Side-chain swaps in a nanobody against a bacterial PIN domain nuclease

The target was a bacterial PIN domain nuclease: MNYLVDTHYLLWSLFSPENIGDKVKGILTKPQSIKFVSQITFWEISLKYSLGKLELSGITPSQLLLETEKAGYVIQEMHSEDLASFWQLPVMAGHRDPFDRLLIWQCMRHKLTFVSADKRAKDYCQHGLLLAE

The starting nanobody, numbered sequentially along its chain, was: QVQLQESGGGLVQPGGSLRLSCAASGRTFSIIIMSWFRQAPGKEREFVAVAIWSSGRTFYADSVQGRFTVSRDDAKNTVYLQMNSLKPEDTAVYYCAIYARLRDFRFDTYWGQGTQVTVSS

All structures and effects on binding were computed, not measured.

The first mutant swapped Y to H at position 99 in the nanobody's CDR3. Y99 had rested against target F36 and L112 and hydrogen bonded to the backbone of target H110. Predicted affinity fell sharply. The complex could not be modelled reliably, but histidine was probably too short and polar to cover the hydrophobic pair while reaching that backbone.

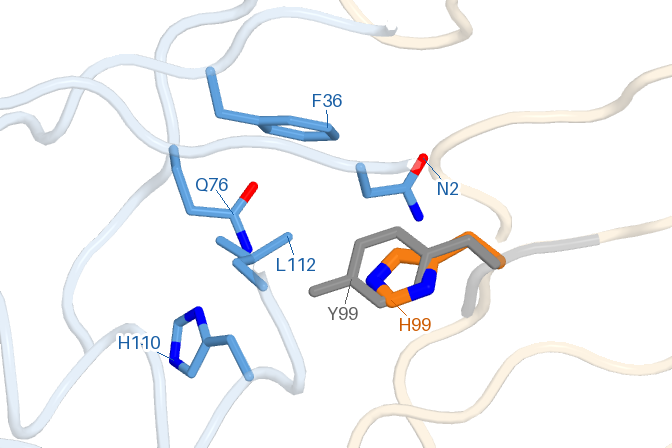
Y to H at position 99, overlaid on the earlier pose near target F36, H110 and L112, with the old side chain gray, the new one orange and target residues blue. These views use one predicted model apiece and draw its polar contacts as dashes; only those that persist from model to model count as bonds in the text.

Next came F to S at position 107 in CDR3, where the ring had leaned on H110 in a target helix. This gave a predicted gain and was carried forward. S107 kept that contact, hydrogen bonded to H110 and made a backbone-to-backbone hydrogen bond with target R109, while binder F105 picked up target H79. A small polar residue apparently suited this stretch of helix better.

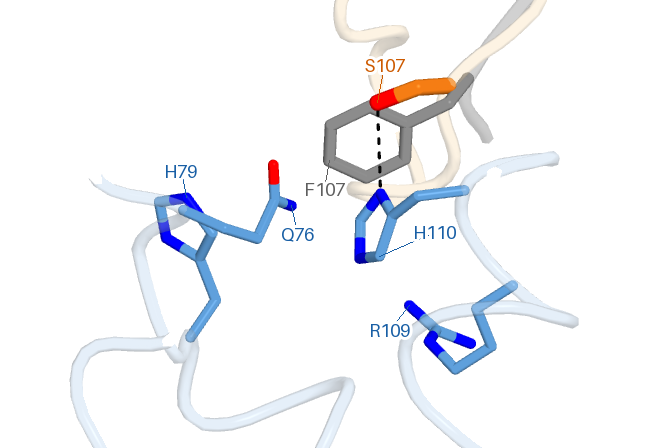
F to S at position 107, beside target R109 and H110.

A double mutant in CDR3 combined D to Y at position 104 with F to Y at position 105. The backbone of D104 had hydrogen bonded to target R109, and F105 had lain against target H79 and E81. Predicted affinity fell relative to the best design so far. Those contacts survived, and the Y105 backbone added hydrogen bonds to target R109 and H110, so the contacts did not explain the loss, and neither swap could be singled out.

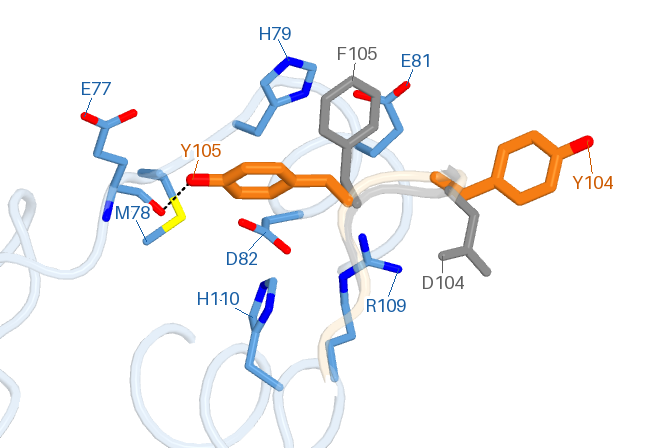
D to Y at position 104 and F to Y at position 105, near target H79, E81, R109 and H110.

R to I at position 106 replaced a CDR3 arginine that had sat against target R109, close to its like charge. The result was a predicted loss. I106 only grazed target R109 and H110, binder F105 left target H79, and binder S107 lost its backbone bond to R109. Any relief from repulsion may have been outweighed by poorer seating of the loop.

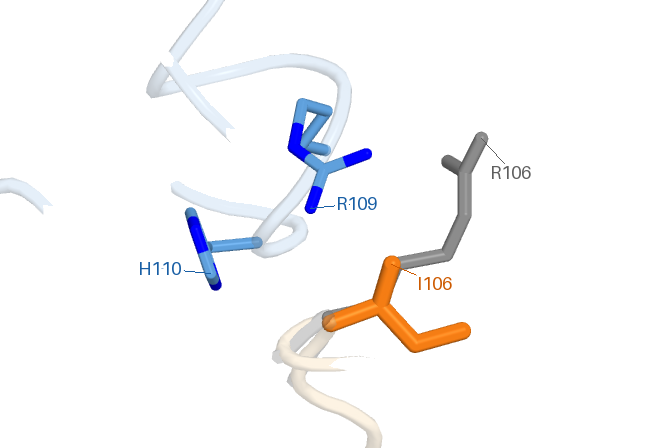
R to I at position 106, beside target R109 and H110.

F to S at position 105 removed the ring that had rested on target H79 and E81. Predicted affinity was essentially unchanged, and the swap was not kept. Serine still contacted both residues and hydrogen bonded to E81, while the backbones of binder S105 and S107 bonded to target H110. Either the ring contributed little or the new polar contacts made up for it.

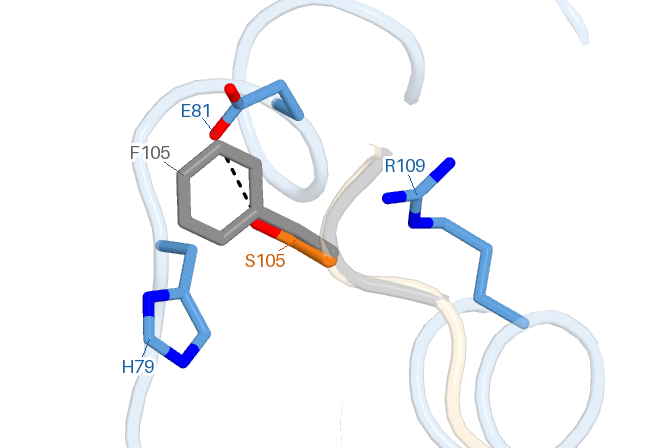
F to S at position 105, with target H79, E81 and R109.

The following mutant changed S to N at position 107, where serine had touched target H110 and hydrogen bonded to both it and the R109 backbone. Predicted affinity rose, making this the best design so far. N107 stayed against H110 and bonded to it through its own backbone, although the R109 bond disappeared. Binder R101 also gained a salt bridge with target E77, so the benefit may have come from a wider adjustment of CDR3.

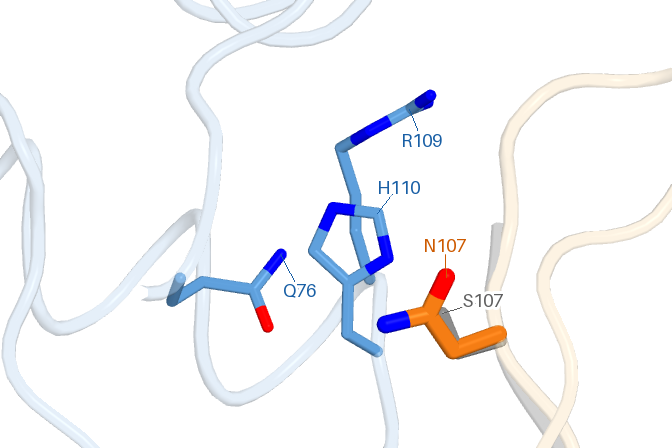
S to N at position 107, near target Q76, R109 and H110.

R to T at position 57 in CDR2 was paired with D to H at position 104. In the best design so far, R57 had only brushed target E69, K70 and G72, and D104 had been similarly loose against target E81 and R109. The pair produced a large predicted loss. T57 had no lasting contact, H104 skimmed R109, and the binder's F105 backbone gained a hydrogen bond to R109. Losing arginine's reach may have mattered, but these faint contacts explained little and the two effects could not be separated.

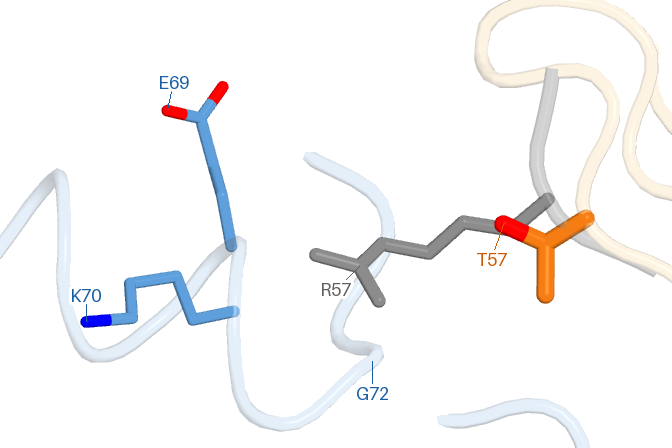
R to T at position 57, near target E69, K70 and G72.

Another pair was I to A at position 33 in CDR1 and F to G at position 105. I33 had contacted I34 and F36 on a target strand, while F105 had covered target H79 and E81. Together they brought a predicted gain, and both were carried forward. A33 only grazed I34, G105 lightly touched target R109 and H110, binder I52 left target V74, and binder R101 lost its salt bridge with target E77. The thinner contacts did not account for the gain. Smaller residues may have let the loops settle more comfortably, though neither swap was tested alone.

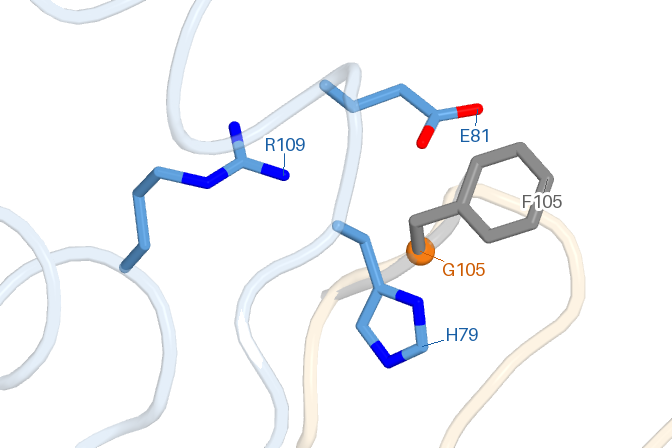
F to G at position 105, with target H79, E81 and R109.

D to E at position 108 lengthened a CDR3 side chain that had lain against K111, in a target loop, and formed a salt bridge with it. Predicted affinity fell steeply. E108 retained both interactions, leaving no obvious explanation in the contacts. Perhaps the extra methylene made the same bridge more costly to hold in place.

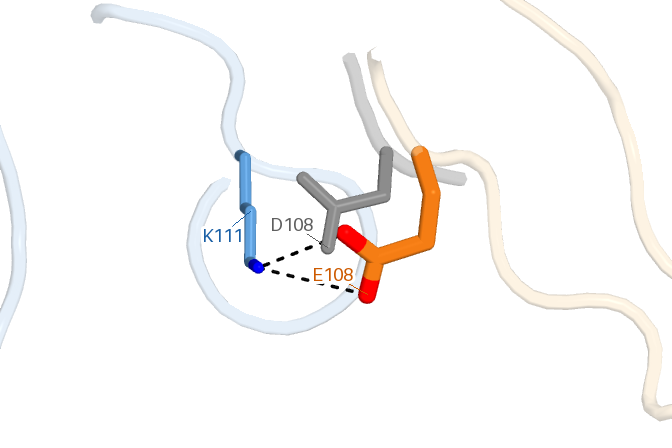
D to E at position 108, beside target K111.

Then came R to W at position 57. By this stage, R57 was hydrogen bonded to the backbone of E69 and K70 in a target helix. The predicted loss was large. W57 found no stable contact, although binder I52 regained target V74. Arginine's flexible arm can deliver several hydrogen bond donors to backbone carbonyls, which a rigid indole probably could not match.

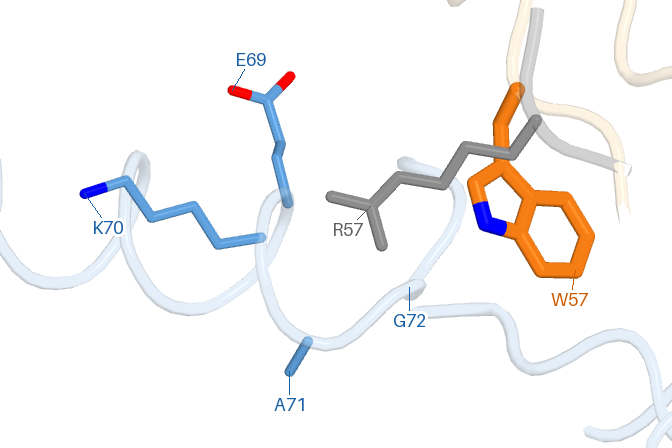
R to W at position 57, near target E69, K70, A71 and G72.

Y to D at position 99 replaced a tyrosine that now touched target N2 as well as F36 and L112, and still bonded to the H110 backbone. A large fall in predicted affinity followed. D99 managed only a hydrogen bond to N2, while binder I52 and D108 lost their close fit against target I34 and K111, respectively. A short, charged side chain likely left the hydrophobic patch poorly covered and loosened the surrounding interface.

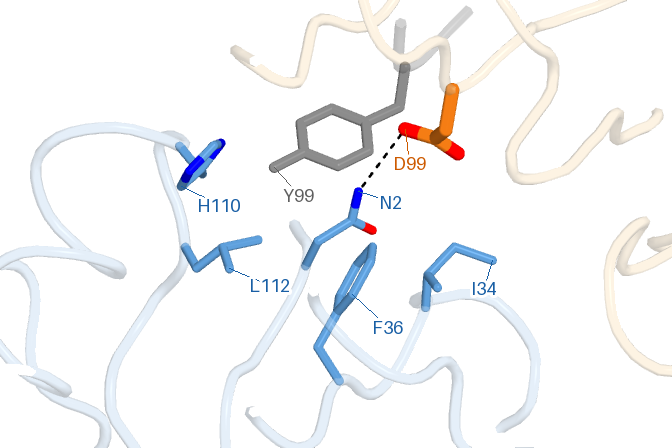
Y to D at position 99, among target N2, I34, F36, H110 and L112.

The next swap was N to Y at position 107. In the best design so far, asparagine had hydrogen bonded to Q76 on a target strand in addition to its contacts with target H110. Predicted affinity fell. Y107 preserved all of these, pressed against Q76 and added a hydrogen bond to target H79, so lost contacts were not the explanation. Since phenylalanine had also fared worse than smaller residues here, aromatic bulk seemed a poor fit.

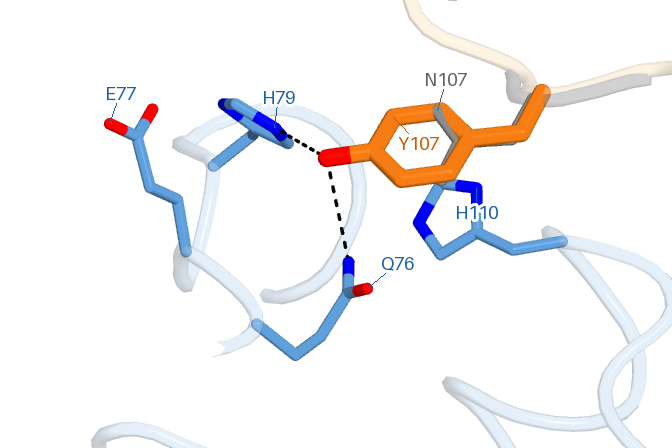
N to Y at position 107, with target Q76, E77, H79 and H110.

Y to R at position 99 was combined with N to S at position 107. Y99 had engaged target N2, F36, L112 and the H110 backbone, and N107 had held target Q76 and H110. This mutant showed a large predicted loss, and no dependable binding arrangement emerged. Placing a charge on the hydrophobic patch was a plausible cause, given the other swaps at 99, but serine had also trailed asparagine at 107 and could have contributed.

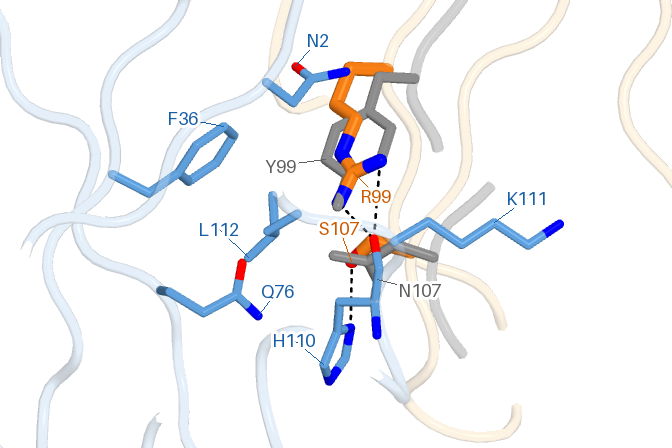
Y to R at position 99 and N to S at position 107, near target F36, Q76, H110 and L112.

I to F at position 52 in CDR2 came with D to N at position 108. I52 had rested on target I34, and D108 had formed the salt bridge with target K111. Predicted affinity fell far below that of the best design so far, and the nanobody could not be placed with confidence. The ring might have crowded the target strand, and a neutral amide cannot form a salt bridge, but the share due to each was unknown.

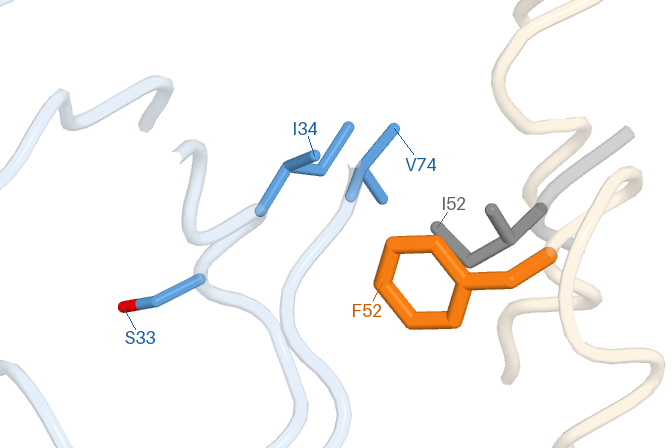
I to F at position 52, near target S33, I34 and V74.

R to Y at position 57 exchanged the arginine that had bonded to the backbone of target E69 and K70. It caused a steep predicted loss. Y57 settled against target G72 instead, binder I52 regained target V74, and binder N107 lost its hydrogen bond to target Q76. As with tryptophan, a ring apparently could not substitute for arginine's hydrogen bonds.

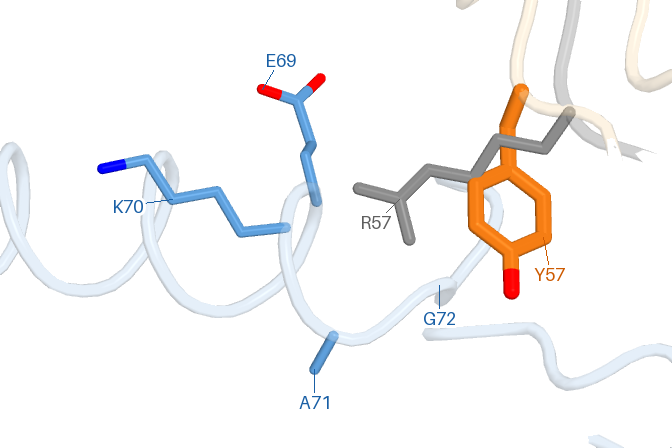
R to Y at position 57, beside target E69, K70, A71 and G72.

The best design overall carried I to A at position 33, F to G at position 105 and F to N at position 107, for a large predicted gain over the start. Its confidently modelled complex used this nanobody sequence: QVQLQESGGGLVQPGGSLRLSCAASGRTFSIIAMSWFRQAPGKEREFVAVAIWSSGRTFYADSVQGRFTVSRDDAKNTVYLQMNSLKPEDTAVYYCAIYARLRDGRNDTYWGQGTQVTVSS

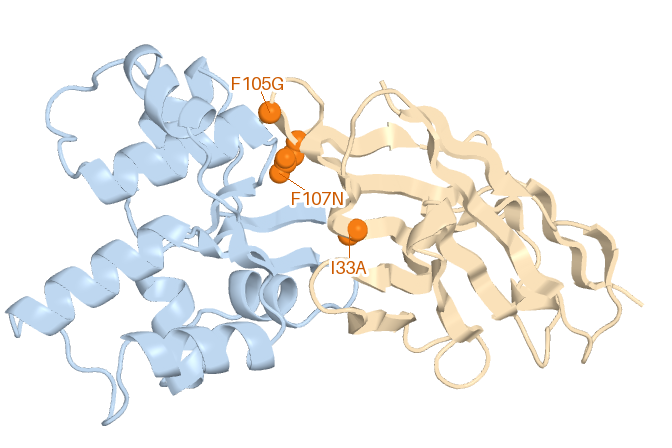
The whole final complex, with the target pale blue, the binder pale orange and side chains that differ from the start as orange spheres.

Against this target, the predictions favored a binder built around Y99, R57 and D108. Tyrosine supplied a ring for target F36 and L112 plus a hydrogen bond to the H110 backbone, arginine reached the backbone of target E69 and K70, and a short acid paired with target K111. Binder position 107 did best with a compact polar residue, asparagine, facing target Q76 and H110. Small residues at 33 and 105 were favored as a pair, and arginine was preferred to isoleucine at 106 despite the nearby positive charge. Binder I32 on target F36, V50 and I52 on target I34, and F47 and F59 on target P31 completed the modelled hydrophobic contacts, though none was varied alone. The predictions argued against histidine or charged residues at 99, aromatic rings at 57 or 107, and even the conservative step to glutamate at 108.